The binder covered a surface near the C-terminus of its target, a SET domain-containing protein-lysine N-methyltransferase from Spirochaetota. Two helical stretches and their flanking loops formed the site, mixing hydrophobic side chains with basic and polar ones.

Target sequence, possibly a single domain of the protein: MPMAINAGIFCMIEKRINKFGENGTFATKDIPKGTLLFSYSEWIEDEEFGWKVLTVEEAESLPDSEKDIFMKYGYDVDFGLVTGPTSDQYVINHSNFMNHSCDPNMWYDQDDNIVAKRDIRAGEELTIDYANFIVNFDQTFECGCGSVNCRKFIRKDDWKLLINEYQMNFPKFIQKEIKKLYVKIPV

Starting minibinder, 66 residues: MRFRFEPYTPEAREAALAAARERKPEETEYFTPEGLETLAEFFYRYQGSEEALDLALEAYRELANQ

The binder's N-terminal loop lay against target R151, K152 and L161, and its third helix crossed target K160, L161, N164 and L181. Its fourth helix reached target Q167, M168, I178 and Y182, while binder residues 30 to 32 ran alongside target residues 180 to 185. All structures and binding outcomes described here were computed, and none was measured. Each candidate was made from, and compared with, the best design so far, called the incumbent.

The first candidate was E34R/Y46L, both in helix 3, where E34 had rested on target L181 and Y46 had grazed target L161. The pair was predicted to impair binding, and the starting design stayed. No reliable bound pose emerged, so contacts could not explain the result, although an arginine near target K160 may have been electrostatically unfavorable.

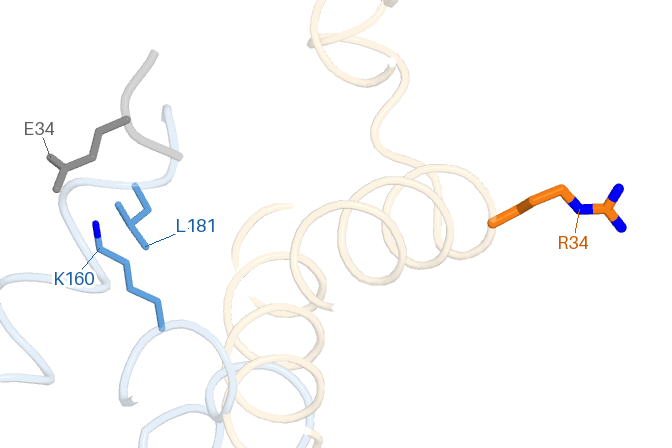
E34R laid onto the earlier design's pose, with the old side chain gray, the new one orange and target K160 and L181 blue. Here and below, any dashes link polar atoms that lie close in one sampled model; the description keeps to bonds found in a majority of the models.

F5T replaced a phenylalanine in the N-terminal loop that had leaned on target R151 and K152. This mutation was predicted to boost binding greatly, and the candidate became the incumbent. T5 kept the R151 contact. Elsewhere, Y46 gained a hydrogen bond to the target L161 backbone, A59 and Y60 reached target I163 and I178 respectively, and T32 lost its bond to the target K180 backbone. A smaller side chain probably let the helices seat better.

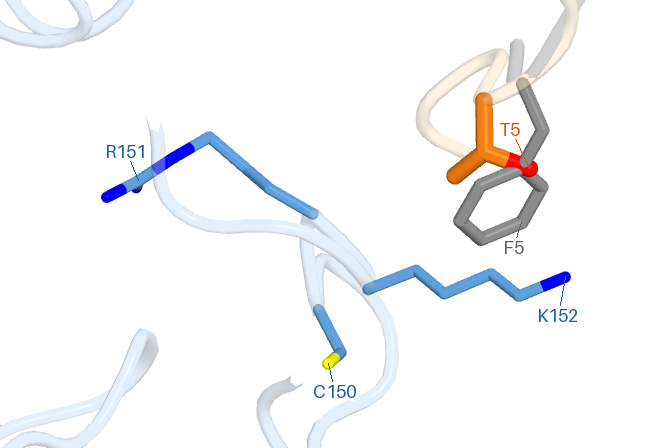
F5T beside target C150, R151 and K152.

F3M/T5M put two methionines in that loop, where F3 had contacted target N149, R151 and L161, and T5 had touched R151. The candidate was expected to be a much weaker binder and was dropped. It could not be placed on the target with any certainty. Flexible chains may have anchored the loop poorly, but the two effects could not be separated.

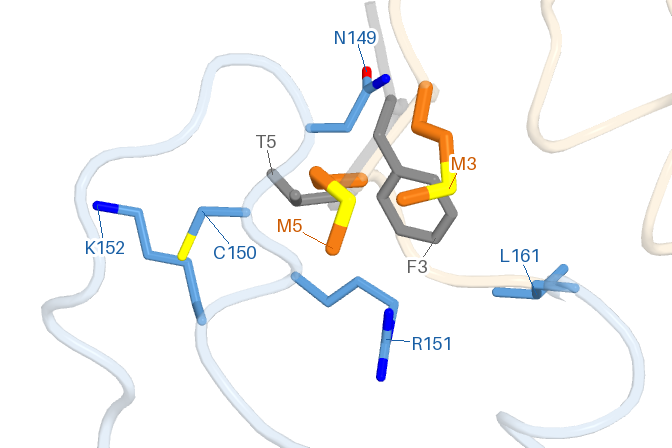
F3M/T5M with target N149, C150, R151, K152 and L161.

In F3M/F42Y, the same change to F3 accompanied a hydroxyl added to F42, which had sat against target L161 and N164 from helix 3. A large drop in affinity was predicted, leaving the incumbent in place. The pose was again uncertain. The shared F3M was a plausible cause, though it was never tested alone.

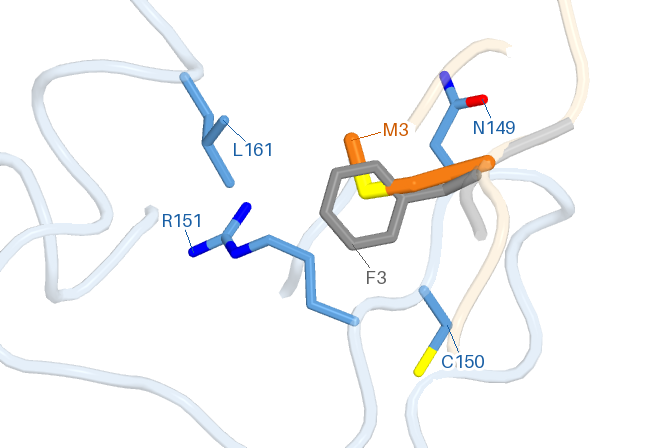
F3M among target N149, C150, R151 and L161.

Next came T38M/Q66Y. In helix 3, T38 had touched target K160 and L181, while the terminal Q66 had contacted target M168 and K179 and hydrogen-bonded to Q175 and K179. The combination was predicted to be severely damaging and was set aside. With no dependable pose, crowding at position 38 and loss of the glutamine's hydrogen bonds remained only possibilities.

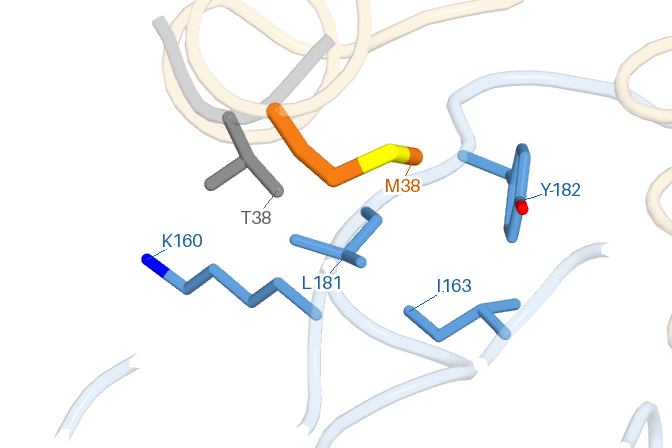
T38M near target K160, I163, L181 and Y182.

F3Y added a hydroxyl to the ring lying against target N149, R151 and L161. It was predicted to diminish binding sharply, so F3 stayed. Y3 touched the same residues, but Y46 lost its bond to the target L161 backbone, and A59 and Y60 lost target I163 and I178. The site may have accommodated the polar tip only by displacing the binder's helices.

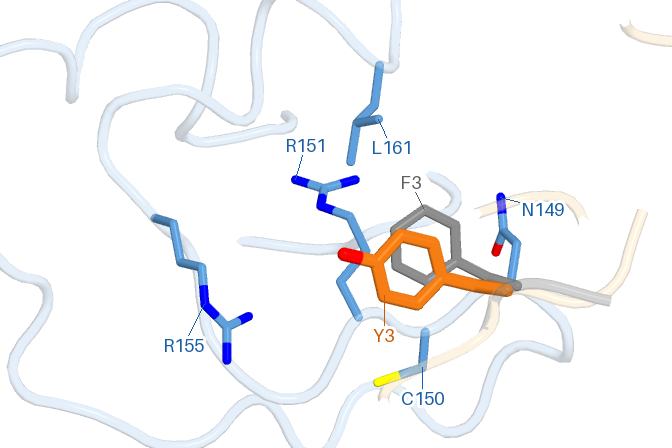
F3Y with target N149, C150, R151, R155 and L161.

F42I/Y60M exchanged two aromatic residues. F42 had met target L161 and N164, and Y60 in helix 4 had covered target I163, I178, L181 and Y182. Together the mutations were predicted to improve binding, and both were carried forward. I42 kept its partners, while M60 held I163 and L181. Binder E34, E41 and Y46 gained target K160, L161 and N164 respectively, whereas A59 lost target I163 and Q66 stopped packing against target K179. Less bulk at either position may have brought helix 3 closer.

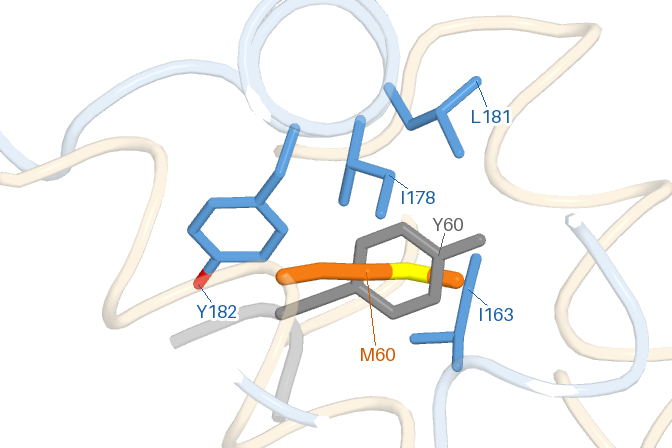
Y60M facing target I163, I178, L181 and Y182.

M1Q/A64L altered both ends of the binder. M1 had brushed target V148, N149 and N164, and A64 in helix 4 had touched target Y182. The pair was expected to reduce affinity and was not kept. Q1 still skimmed V148 and N149, and L64 remained on Y182. Binder L63 gained target K179, but E27 lost a hydrogen bond to target Y182, perhaps because the larger leucine disturbed that ring.

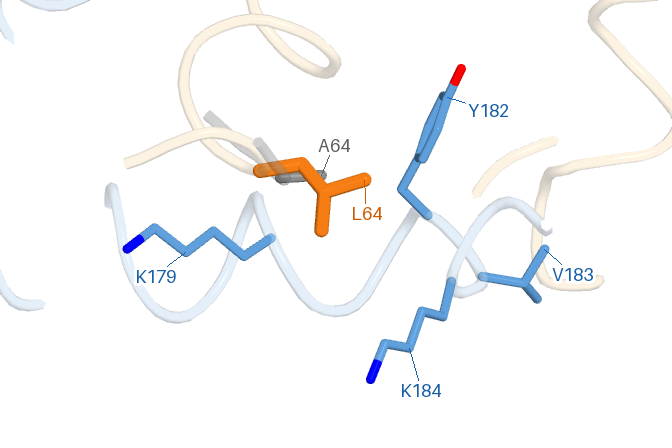
A64L beside target K179, Y182, V183 and K184.

R2E/F31L changed two loop residues: R2 had only grazed target V148, and F31 had rested on target Y182. This candidate was expected to be a stronger binder and took over as the incumbent. Both new residues kept those partners. T32 gained packing against target L181 and V183, while T5, E27 and Y30 lost contacts with target K152, Y182 and I185 respectively. Leucine may have let its neighbor T32 settle closer, or glutamate may have suited the basic surface.

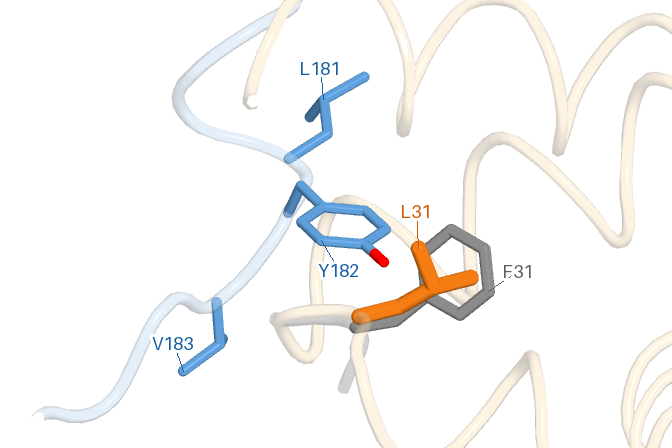
F31L alongside target L181, Y182 and V183.

F3H/L55I followed. F3 now shared a backbone hydrogen bond with target V148 besides touching N149, R151 and L161. L55 in helix 4 had contacted target N164 and bonded through its backbone to Q167. The mutations were predicted to impair binding heavily and were discarded. H3 made no lasting contact, and I55 kept only N164. Despite some gains elsewhere, Y46, A56 and R61 lost interactions with target L161, N164 and Y182. Histidine may have been too polar to replace the phenyl ring.

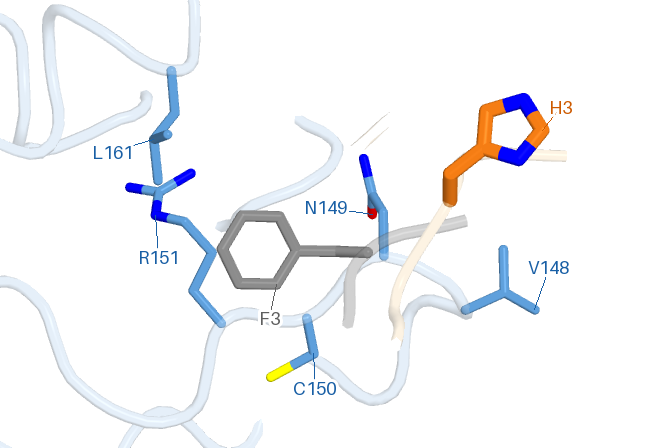
F3H with target V148, N149, C150, R151 and L161.

T5V swapped a hydroxyl for a methyl group on the loop residue touching target R151. The mutation was predicted to be tolerated, with no clear gain, so T5 remained. V5 touched target K152 instead, and Y30 regained target I185. A small, branched shape probably mattered more here than the hydroxyl.

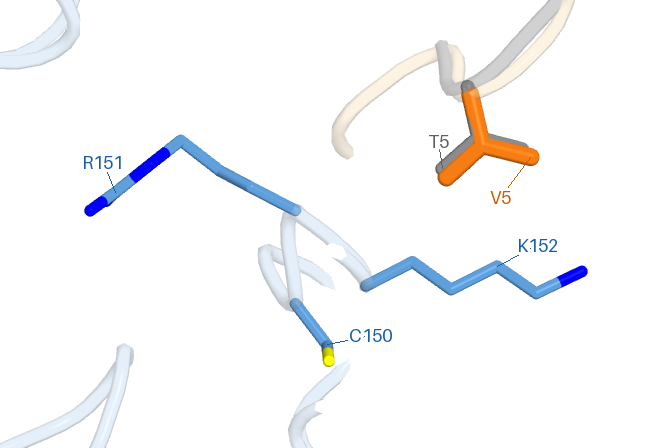
T5V next to target C150, R151 and K152.

M1I/F3I replaced M1, in faint contact with target N149 and N164, and F3, which had engaged target V148, N149, R151 and L161. Weaker binding was predicted, and the incumbent held. I1 grazed N149, I3 kept only R151, and the pose shifted. The backbones of T5 and E6 bonded to target R155, but E34 lost its salt bridge with target K160, and Y30 and T32 lost packing on target Y182 and V183. Isoleucine probably could not span the site as the ring had.

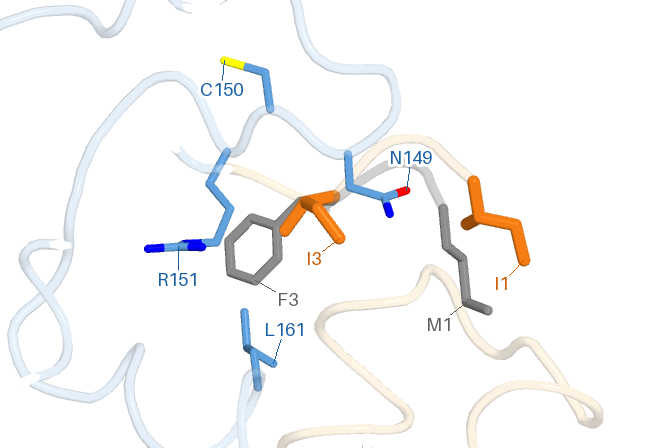
M1I/F3I near target N149, C150, R151 and L161, with the old binder laid onto the new pose.

M60V/N65D lay in helix 4, where M60 had touched target L181 and Y182 and N65 had no regular partner. Predicted binding was essentially unchanged, and neither mutation was adopted. V60 kept both contacts, D65 stayed free, and I42 and R45 gained target L161. A shorter hydrophobic residue apparently sufficed at position 60.

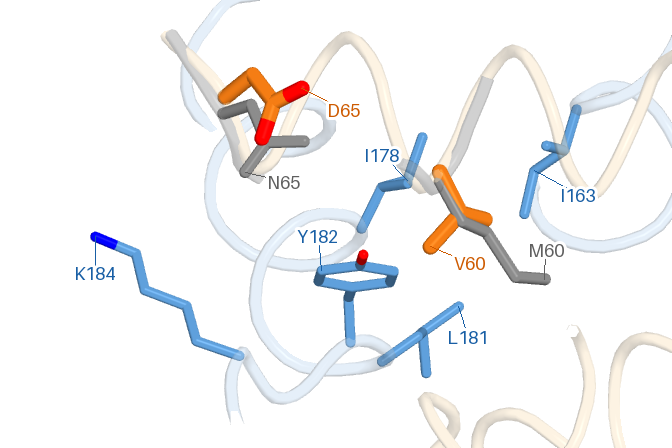
M60V/N65D with target I163, I178, L181, Y182 and K184.

R45H changed a helix 3 residue that had scarcely reached target L161. It was predicted to be neutral for binding, and R45 stayed. H45 lay more fully against L161, while T5 and I42 picked up target K152 and K160. These added contacts brought no evident benefit, suggesting a peripheral position.

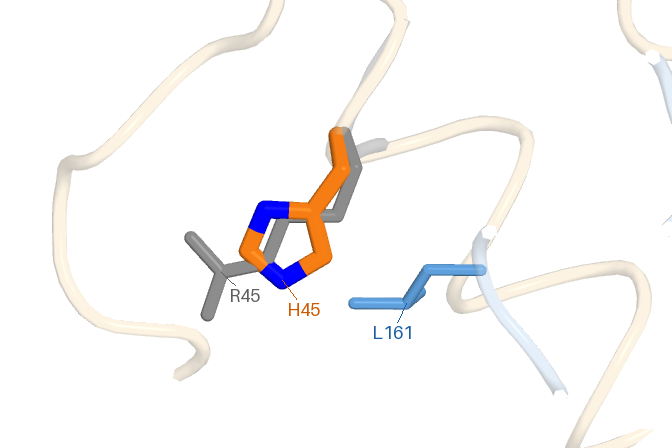
R45H beside target L161.

F3K/R61F removed the ring from target N149, R151 and L161 and introduced one in helix 4, where R61 had leaned on target Y182. The pair was predicted to diminish binding and was rejected. K3 kept only N149, through packing and a backbone hydrogen bond, and F61 stayed on Y182. Y30 gained target I185, but T32 lost target V183 and Y46 its bond to target L161. A lysine beside target R151 was plausibly a poor match in charge.

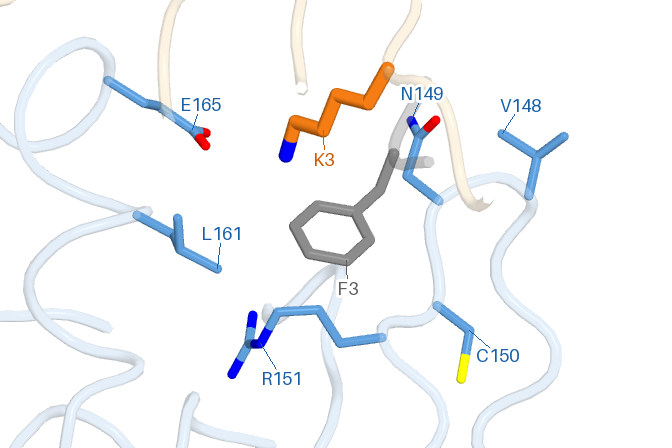
F3K among target V148, N149, C150, R151, L161 and E165.

L55S shortened the helix 4 residue that had touched target N164 and bonded to Q167. Affinity was expected to stay about level, and the incumbent was retained. S55 preserved both interactions, and M60 gained target I163. The bond to Q167 came from the binder's backbone, which probably made the leucine side chain dispensable.

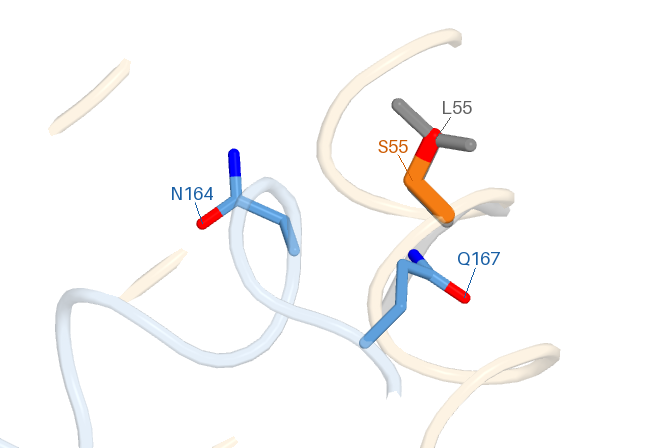
L55S with target N164 and Q167.

F3L/A64D changed F3, which had engaged target V148, N149, R151 and L161, and A64, which had sat on target Y182. The combination was expected to reduce affinity greatly and was not pursued. L3 kept only R151, while D64 touched Y182 and K184. Among other rearrangements, binder E41 left target L161 and approached the like-charged D157. Loss of the ring, a charge against Y182, or both could have been responsible.

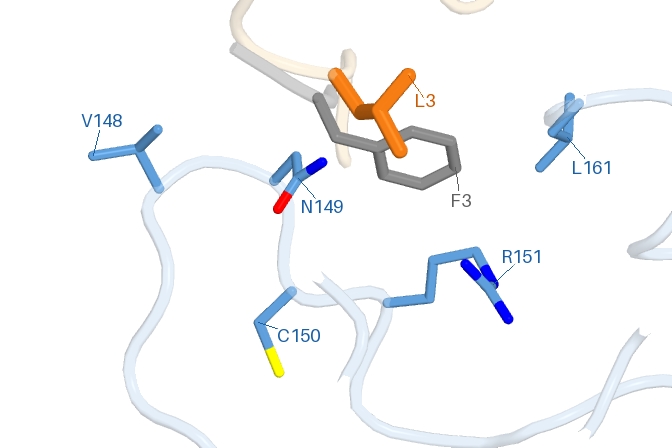
F3L near target V148, N149, C150, R151 and L161.

E50D shortened an acidic residue in helix 4 that had made no persistent contact with the target. It was predicted to leave binding about the same and was not taken up. D50 also stayed clear of the target, consistent with a conservative change outside the interface.

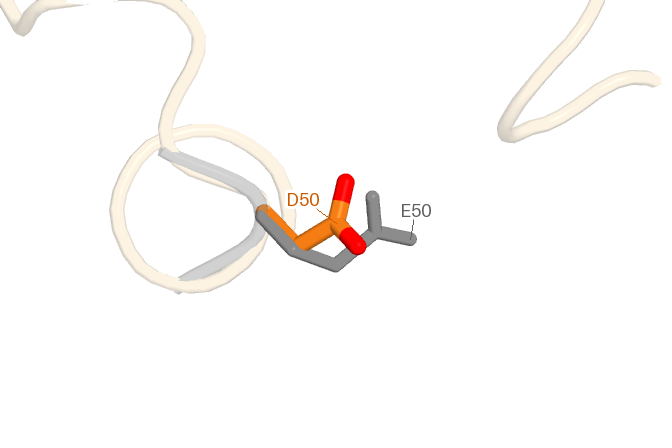
E50D, with no target residue close enough to be drawn.

The best design overall was the incumbent carrying R2E/F5T/F31L/F42I/Y60M. It was predicted to bind far better than the starting design, and its interface was modelled with confidence.

Final sequence: MEFRTEPYTPEAREAALAAARERKPEETEYLTPEGLETLAEIFYRYQGSEEALDLALEAMRELANQ

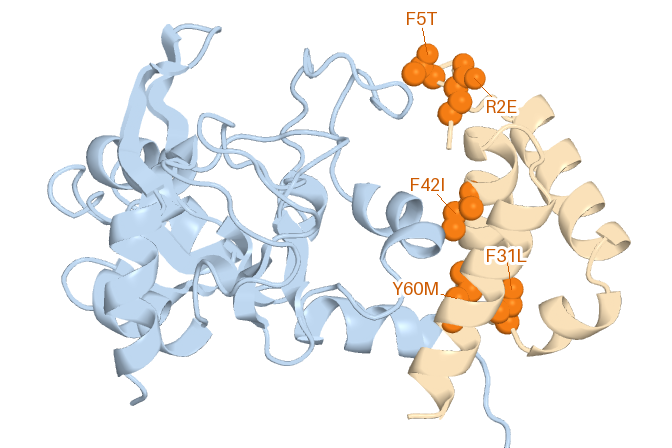
The whole final complex, with the target pale blue, the binder pale orange and the side chains that differ from the start as orange spheres.

The predictions favored phenylalanine at binder position 3, with its ring against target N149, R151 and L161 and its backbone bonded to V148. Every candidate that replaced it fared worse, although only tyrosine was tested alone. At position 5 they favored a small, branched residue, threonine or valine, over phenylalanine. Nonaromatic hydrophobic residues suited positions 31, 42 and 60, which faced target Y182, N164 and L181, though that evidence came from paired mutations.

The rest of the modelled interface relied on Y30 and T32 pairing with the backbone of target V183 and L181, E34 forming a salt bridge with target K160, T38 fitting against target K160 and L181, and Y46 bonding to the target L161 backbone. L63 covered target M168, Q175 and I178, and the small A64 sat on target Y182. Positions 45, 50, 55 and 65 accepted the substitutions tried. The predictions argued against losing F3 and, less certainly because the mutations came in pairs, against reversing the charge at 34, enlarging 38 or 66, removing the tyrosine at 46, or placing bulk or charge at 64.